The target is acyl carrier protein from Lactobacillaceae: MADKNAIFDKVKEIVVDQSDVKAEDIKMDTNFKEELDLDSLDLFEIIDALEDEYDIEIDSDNDIATVQQLVDYVAGKVEE

The starting antibody Fv (chains H: and L:, each numbered sequentially; target residues take no prefix) is: VH: EVTLKESGPALVKPTQTLTLTCTFSGFSLSTSGIGVGWIRQPPGKALEWLANIYWKNRKYRNPSLKNRLTISKDTSKNQVVLTMTNMDPVDTATYYCARLEVFYADVWGQGTMVTVSS VL: DIQMTQSPSSLSASVGDRVTITCLASEDIRKSLAWYQQKPGKAPKLLIYAADNLQSGVPSRFSGSGSGTDYTLTISSLQPEDFATYYCQQARWGPLTFGGGTKVEIK

Modelled complex:
């Protein structure tokens, strides 16, 4: 069973590393574009790091907008 | 030095599946941020983005066509393959493949015209 | 989806004229915009990326500007080889989308 809290912590770590966003501003329902002002390149790099960390393929093209969606997607791929 | 070339059928019947191959040289799909994309253009009309694929098999597909599109790569052959199911006459277009630097198409193939008719 | 609206759809100008083409995004795209040139029967060619960066090998008479939702391609002195259709494309978010194109005809 994938640990969604661990995946969430990893997402926060990557976002804080790659931007001026503070960890306290990142919640499960946080929107990458609207609330964190990230662009498609930022999300591209976040997904790259998650694919490396979990040795998975993330092919949810244009469907990932929130932290929760990304965490759920990664958790589903890890359990496959 | 960087080149891309589209290949596939010039004529497809309605309901059939189109398979297009992009063969490229002068670069490889081995660097983050470098990808291959497919763009089409109906005669006399604007460009429409179809799908992108990157080094780690990350894929982006146009949501309006997503149920019909599959994109894959064969890095040993420097090829990217697009399939598009349930072809219709409105899909008649020139199909291009292009190298992407993340989301900008900086080198294009010459294009291949695909006609969908009975 | 972010919609891109180009204007004008076509224009005619003389050699030496200054030409401007406008692209309007349906939302703020943070300069994540490209301009392409397409000559009849040829594949598109990248001119400008990230709104105002000139692609290598592109003549300096081409320039891009703009921010937010409003972007402009300028040809400072139109040449006969600039007869083409020009497209903008956003790379801000979601599916990559193109404008409808602006056809430039030389008188």
């Amino acid at each position: 069973m994938a640990d969604k809290n661990a995946i969430f912590d990893k997402v926060k770590e990557i976002v804080v590393d790659q931007s001026d966003v503070k960890a306290e501003d990142i919640k499960m329902d946080t929107n990458f574009k609207e609330e964190l002002d990230l662009d498609s390149l930022d999300l591209f790099e976040i997904i790259d790091a998650l694919e490396d960390e979990y040795d998975i393929e993330i092919d949810s093209d244009n469907d990932i907008a929130t932290v929760q969606q990304l965490v759920d997607y990664v958790a589903g791929k890890v359990e496959e | 030095e960087v080149t891309l070339k589209e290949s596939g059928p010039a004529l497809v019947k309605p309901t059939q599946t189109l398979t297009l191959t992009c063969t490229f040289s002068g670069f490889s799909l081995s660097t983050s941020g470098i990808g291959v994309g497919w763009i089409r253009q109906p005669p006399g009309k604007a460009l429409e983005w179809l799908a992108n694929i990157y080094w780690k098999n990350r894929k982006y597909r146009n949501p309006s066509l997503k149920n019909r599109l599959t994109i894959s790569k064969d890095t040993s052959k420097n090829q990217v393959v697009l399939t598009m199911t349930n072809m219709d006459p409105v899909d008649t277009a020139t199909y291009y493949c292009a190298r992407l630097e993340v989301f900008y198409a900086d080198v294009w193939g010459q294009g291949t015209m695909v006609t969908v008719s009975s | 989806d972010i919609q891109m609206t180009q204007s004008p759809s076509s224009l005619s100008a003389s050699v030496g004229d200054r030409v401007t083409i406008t692209c309007l995004a349906s939302e703020d795209i943070r300069k994540s915009l490209a301009w392409y040139q397409q000559k009849p029967g040829k594949a598109p060619k990248l001119l400008i990326y990230a709104a105002d960066n000139l692609q290598s090998g592109v003549p300096s008479r081409f320039s891009g500007s703009g921010s937010g939702t409003d972007y402009t391609l300028t040809i400072s002195s139109l040449q006969p080889e600039d007869f083409a259709t020009y497209y903008c494309q956003q790379a801000r978010w979601g599916p990559l989308t193109f404008g409808g194109g602006t056809k430039v005809e030389i008188k």

All structures and effects on binding described here come from computation, not from experiment.

What does H:R61Y+L:W93R do, given that H:R61 forms a salt bridge with D61 and L:W93 lies against K33, L38, D39, S40 and L43?

Prediction: Predicted affinity is far lower, and the starting design remains the parent. The variant cannot be placed reliably on the target, so contacts cannot explain the loss.

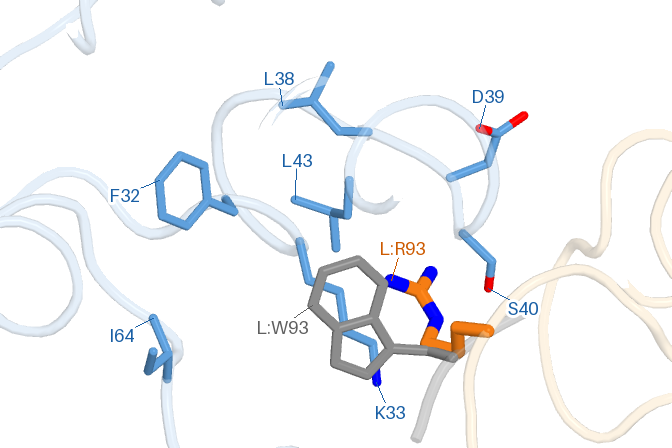
L:W93R near K33, L38 and D39, with the old side chain gray, the new one orange and target residues blue. Only one of the repeated predictions is pictured each time, with dashes for its possible hydrogen bonds; the description keeps to bonds found in a majority of the models.

How does H:R58Q+H:R61Y+L:W93L fare? It also replaces H:R58, which touches F44 and I47, hydrogen-bonds to the F44 backbone and pairs with D48 and E51.

Prediction: It underperforms badly in silico. Again no dependable structure emerges, and no single mutation can be blamed.

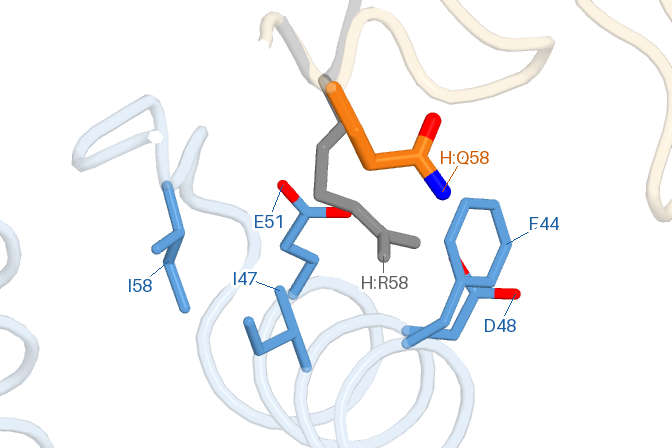
H:R58Q, overlaid on the parent's pose, near F44, D48 and E51.

What about L:W93Y+L:G94L, which changes the same tryptophan and a glycine that only grazes S40 and N62?

Prediction: The variant is far superior by the score and becomes the parent. L:Y93 rests against K33 and D39, while L:L94 contacts S40 and bonds to it through its backbone. L:R92 trades hydrogen bonds for a salt bridge to D39. Together, the mutations may seat CDR-L3 better.

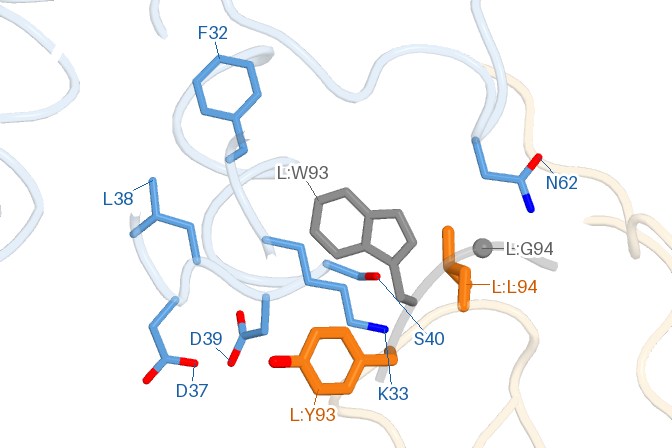
L:W93Y+L:G94L beside K33, D39, S40 and N62.

H:N57 lies at the edge of E57 and D59, H:Y60 touches F44 and D61, and H:R61 pairs with D61. What follows from H:N57D+H:Y60Q+H:R61Y?

Prediction: The predicted effect is negative. H:D57 sits near the like-charged D59, H:Q60 hardly reaches F44, and H:Y61 has no lasting contact. Repulsion, poorer packing and lost charge pairing could all contribute.

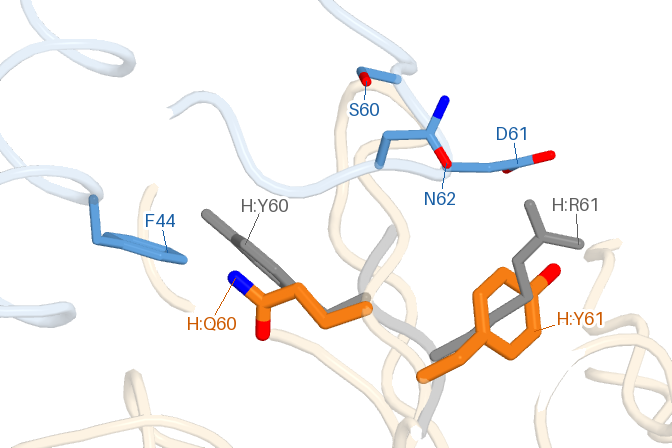
H:Y60Q+H:R61Y with F44, D61 and N62.

Does H:K56V+H:R61F help or hurt, when H:K56 touches E51 and pairs with D52, and H:R61 pairs with D61?

Prediction: Predicted affinity is lower. H:V56 still touches E51, while H:F61 merely brushes N62. Hydrophobic side chains cannot form salt bridges, which probably explains the cost.

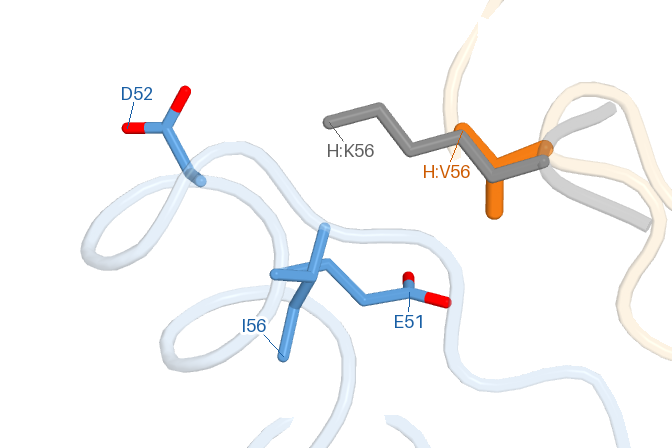
H:K56V beside E51, D52 and I56.

What if the same lysine changes in H:K56R+L:R92A, along with L:R92, which pairs with D37 and D39 and bonds to the S40 backbone?

Prediction: This variant outperforms the parent in silico and replaces it. H:R56 reaches D55 as well as D52, and L:A92 gives up its salt bridges but adds backbone bonding to S40. Arginine's broad charged tip may suit clustered acids, though either mutation could supply the gain.

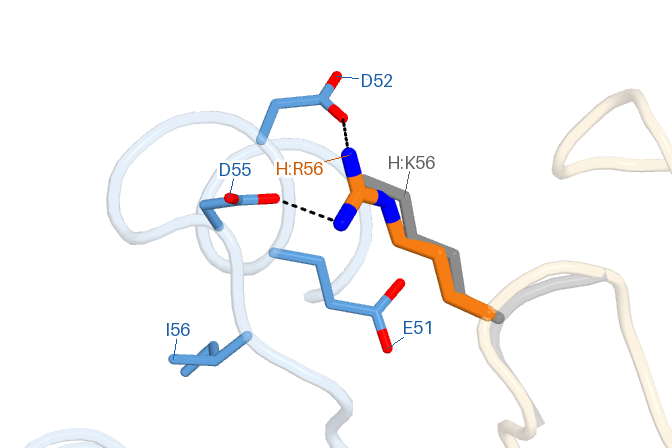
H:K56R among E51, D52 and D55.

Where does H:R58Q+H:R61Y+L:A92R lead? It alters the arginines paired with D48, E51 and D61, and the alanine bonded to S40.

Prediction: The predicted effect is strongly negative, with no trustworthy pose to inspect. Since L:R92 is tolerated in earlier parents, the heavy-chain mutations are the likelier cause of so large a drop.

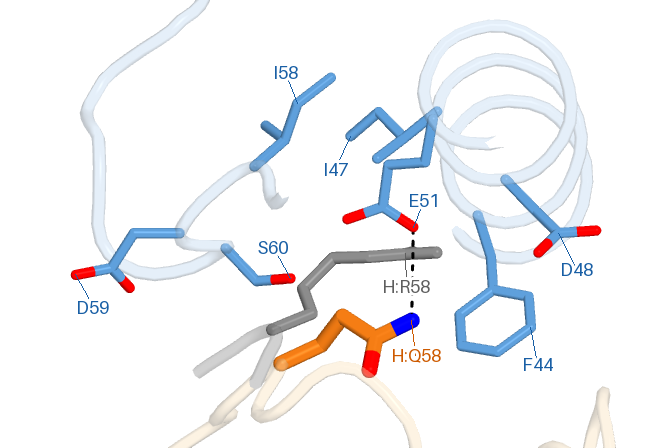
H:R58Q with F44, I47, D48 and E51.

H:S32 hydrogen-bonds to D48, and H:Y54 leans on F44. How does H:S32K+H:Y54I compare?

Prediction: It is far inferior by the score. H:K32 pairs with D48 and H:I54 still meets F44, but H:Y60 loses F44 and H:R56 loses D55. A branched side chain in place of a flat ring may unsettle its neighbours.

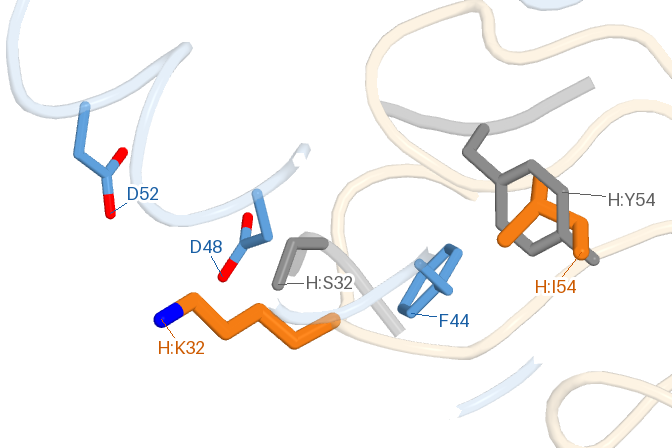
H:S32K+H:Y54I near F44, D48 and D52.

What happens with H:R56K+H:R61Y+L:A92R, where the outgoing arginines pair with D52, D55 and D61 and the alanine bonds to S40?

Prediction: It underperforms in silico. H:K56 keeps D55 but not D52, L:R92 regains D37 and D39, and H:Y61 scarcely meets D61. Weaker heavy-chain charge pairing is a plausible cause. The drop is milder than with H:R58Q in place of H:R56K, suggesting that H:R58 matters greatly.

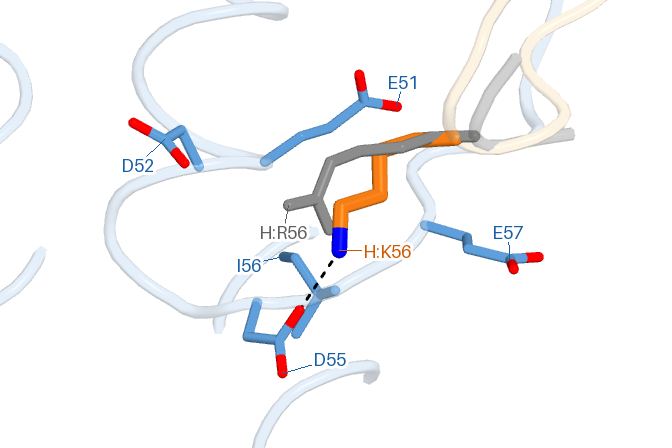
H:R56K beside E51, D52 and D55.

What comes of H:S32K+L:P95N, replacing the serine bonded to D48 and a proline that skims N62?

Prediction: Predicted affinity is essentially unchanged, so the parent stays. H:K32 touches D48 and pairs with D52, while L:N95 makes no stable contact. Lysine seems tolerated here, which points to H:Y54I in the earlier loss.

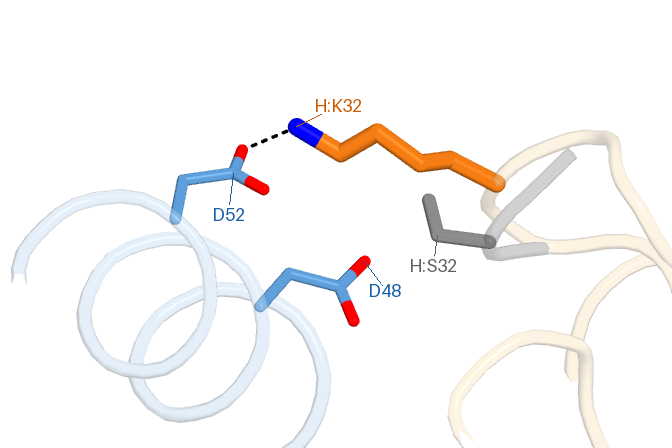
H:S32K with D48 and D52.

And H:S32L+L:R30H? Besides that serine, it changes L:R30, which pairs with D39 and D42 and bonds to the D37 backbone.

Prediction: By the score, this variant is inferior. H:L32 rests on D48, and L:H30 hydrogen-bonds to D37 without the salt bridges. Histidine, shorter and mostly neutral, probably matches this acidic patch less well.

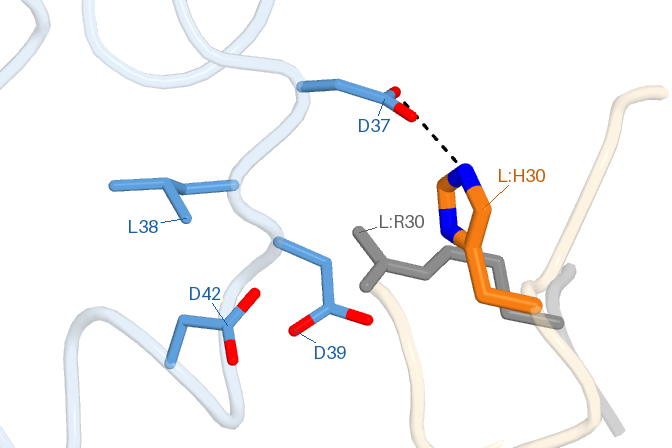
L:R30H near D37, D39 and D42.

H:S32 bonds to D48, H:W55 has no consistent partner, and H:V102 touches L41 and F44. What does H:S32N+H:W55R+H:V102Y bring?

Prediction: Predicted affinity is higher, and all three mutations are carried forward. H:N32 lies against D48, H:R55 pairs with D52, and H:Y102 retains the hydrophobic contacts while hydrogen-bonding to E45. The added charge and tyrosine's longer reach may both help.

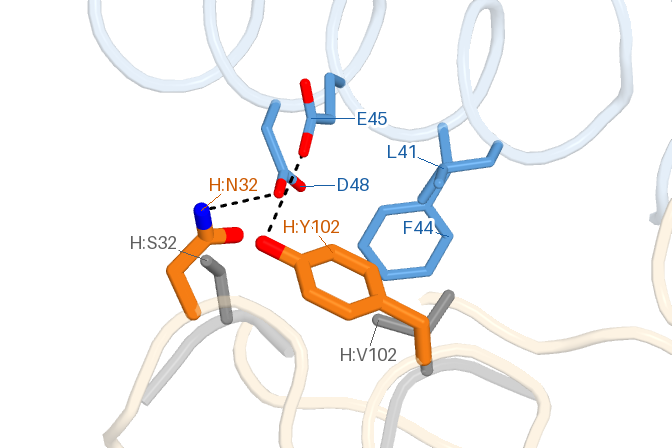
H:V102Y+H:S32N with L41, F44, E45 and D48.

How does H:R55W+L:L94G do, given that H:R55 pairs with D52 and L:L94 bonds to S40 and touches N62?

Prediction: Its predicted effect is negative. H:W55 finds no steady partner, L:G94 only grazes S40, and H:K59 loosens its hold on D59. The missing charge, a more flexible CDR-L3, or both may be responsible.

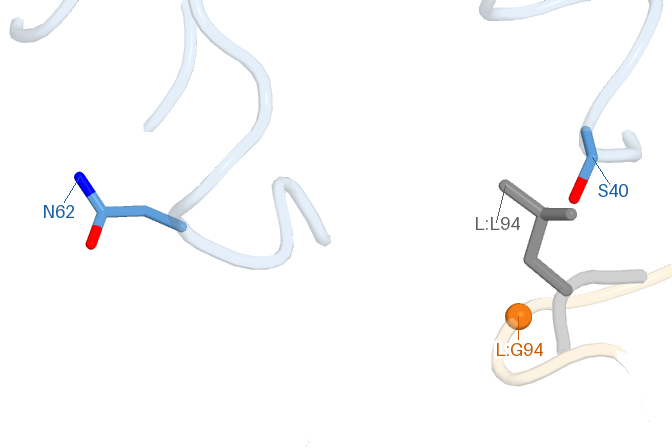
L:L94G beside S40 and N62.

What of L:R30L+L:Y93D, replacing the arginine paired with D39 and D42 and the tyrosine against K33 and D39?

Prediction: Predicted affinity is much lower. L:D93 gains a salt bridge to K33, but L:L30 merely touches D39, and L:L94 loses its bond to S40. Removing a positive charge and adding a negative one near so many acids likely outweighs the new pairing.

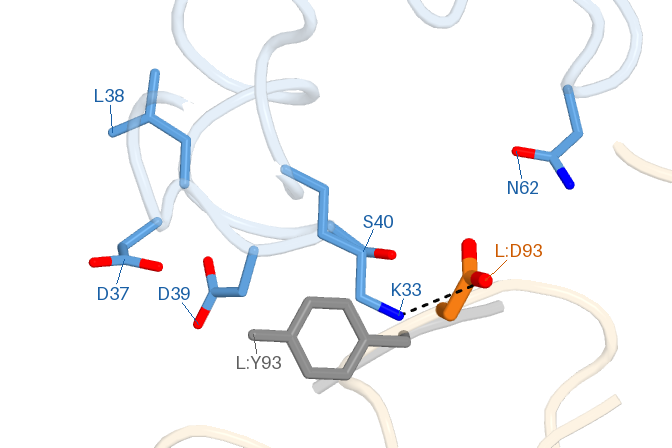
L:Y93D near K33, D37, D39 and S40.

H:N32 touches D48, and H:K59 holds D59 by a salt bridge and a backbone hydrogen bond. What is the effect of H:N32R+H:K59F?

Prediction: The variant is about level with the parent in silico and is not kept. H:R32 pairs with E45, while H:F59 lies along D59 and D61, bonding backbone to backbone with the latter. Gains and losses may cancel.

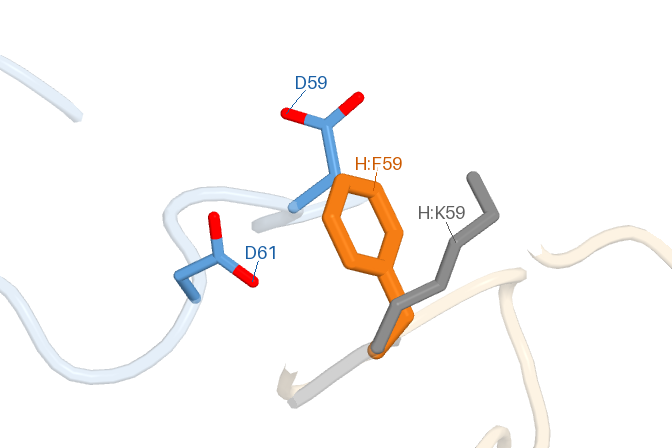
H:K59F with D59 and D61.

How does H:N57D+H:R61K turn out, changing the asparagine near E57 and D59 and the arginine paired with D61?

Prediction: It is inferior by the score. H:D57 approaches the like-charged E57, and H:K61 makes a backbone hydrogen bond to N62 but no salt bridge to D61. Repulsion may be to blame, or lysine may substitute poorly for arginine here.

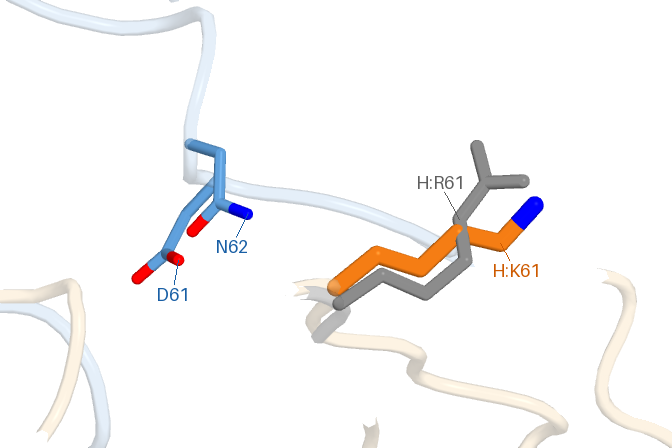
H:R61K beside D61 and N62.

The best design overall carries H:S32N+H:W55R+H:K56R+H:V102Y+L:R92A+L:W93Y+L:G94L. Its interface is confidently modelled, and its predicted affinity is far higher than that of the start.

Its sequence is: VH: EVTLKESGPALVKPTQTLTLTCTFSGFSLSTNGIGVGWIRQPPGKALEWLANIYRRNRKYRNPSLKNRLTISKDTSKNQVVLTMTNMDPVDTATYYCARLEYFYADVWGQGTMVTVSS VL: DIQMTQSPSSLSASVGDRVTITCLASEDIRKSLAWYQQKPGKAPKLLIYAADNLQSGVPSRFSGSGSGTDYTLTISSLQPEDFATYYCQQAAYLPLTFGGGTKVEIK

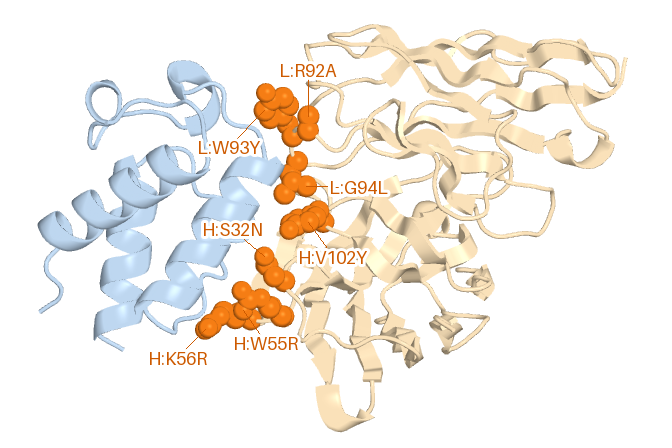
The final complex, with the target pale blue, the binder pale orange and side chains that differ from the start as orange spheres.

The predictions favor a binder that meets this acidic target with positive charge around an aromatic centre. Arginine suits H:55, H:56 and H:58, facing D48, E51, D52 and D55, as well as H:61 against D61 and L:30 against D39 and D42. The rings of H:Y54, H:Y60, H:Y102 and H:F103 surround F44. In CDR-L3, L:A92 and L:L94 hold S40 through their backbones, with L:Y93 against K33 and D39, so not every position near an acid needs a charge. H:32 appears to accept varied side chains.

The predictions disfavor acids at H:57 or L:93, nonaromatic residues at H:54 or H:60, and loss of the arginines at H:58, H:61 or L:30. Because every variant combines mutations, these preferences for single positions remain inferences.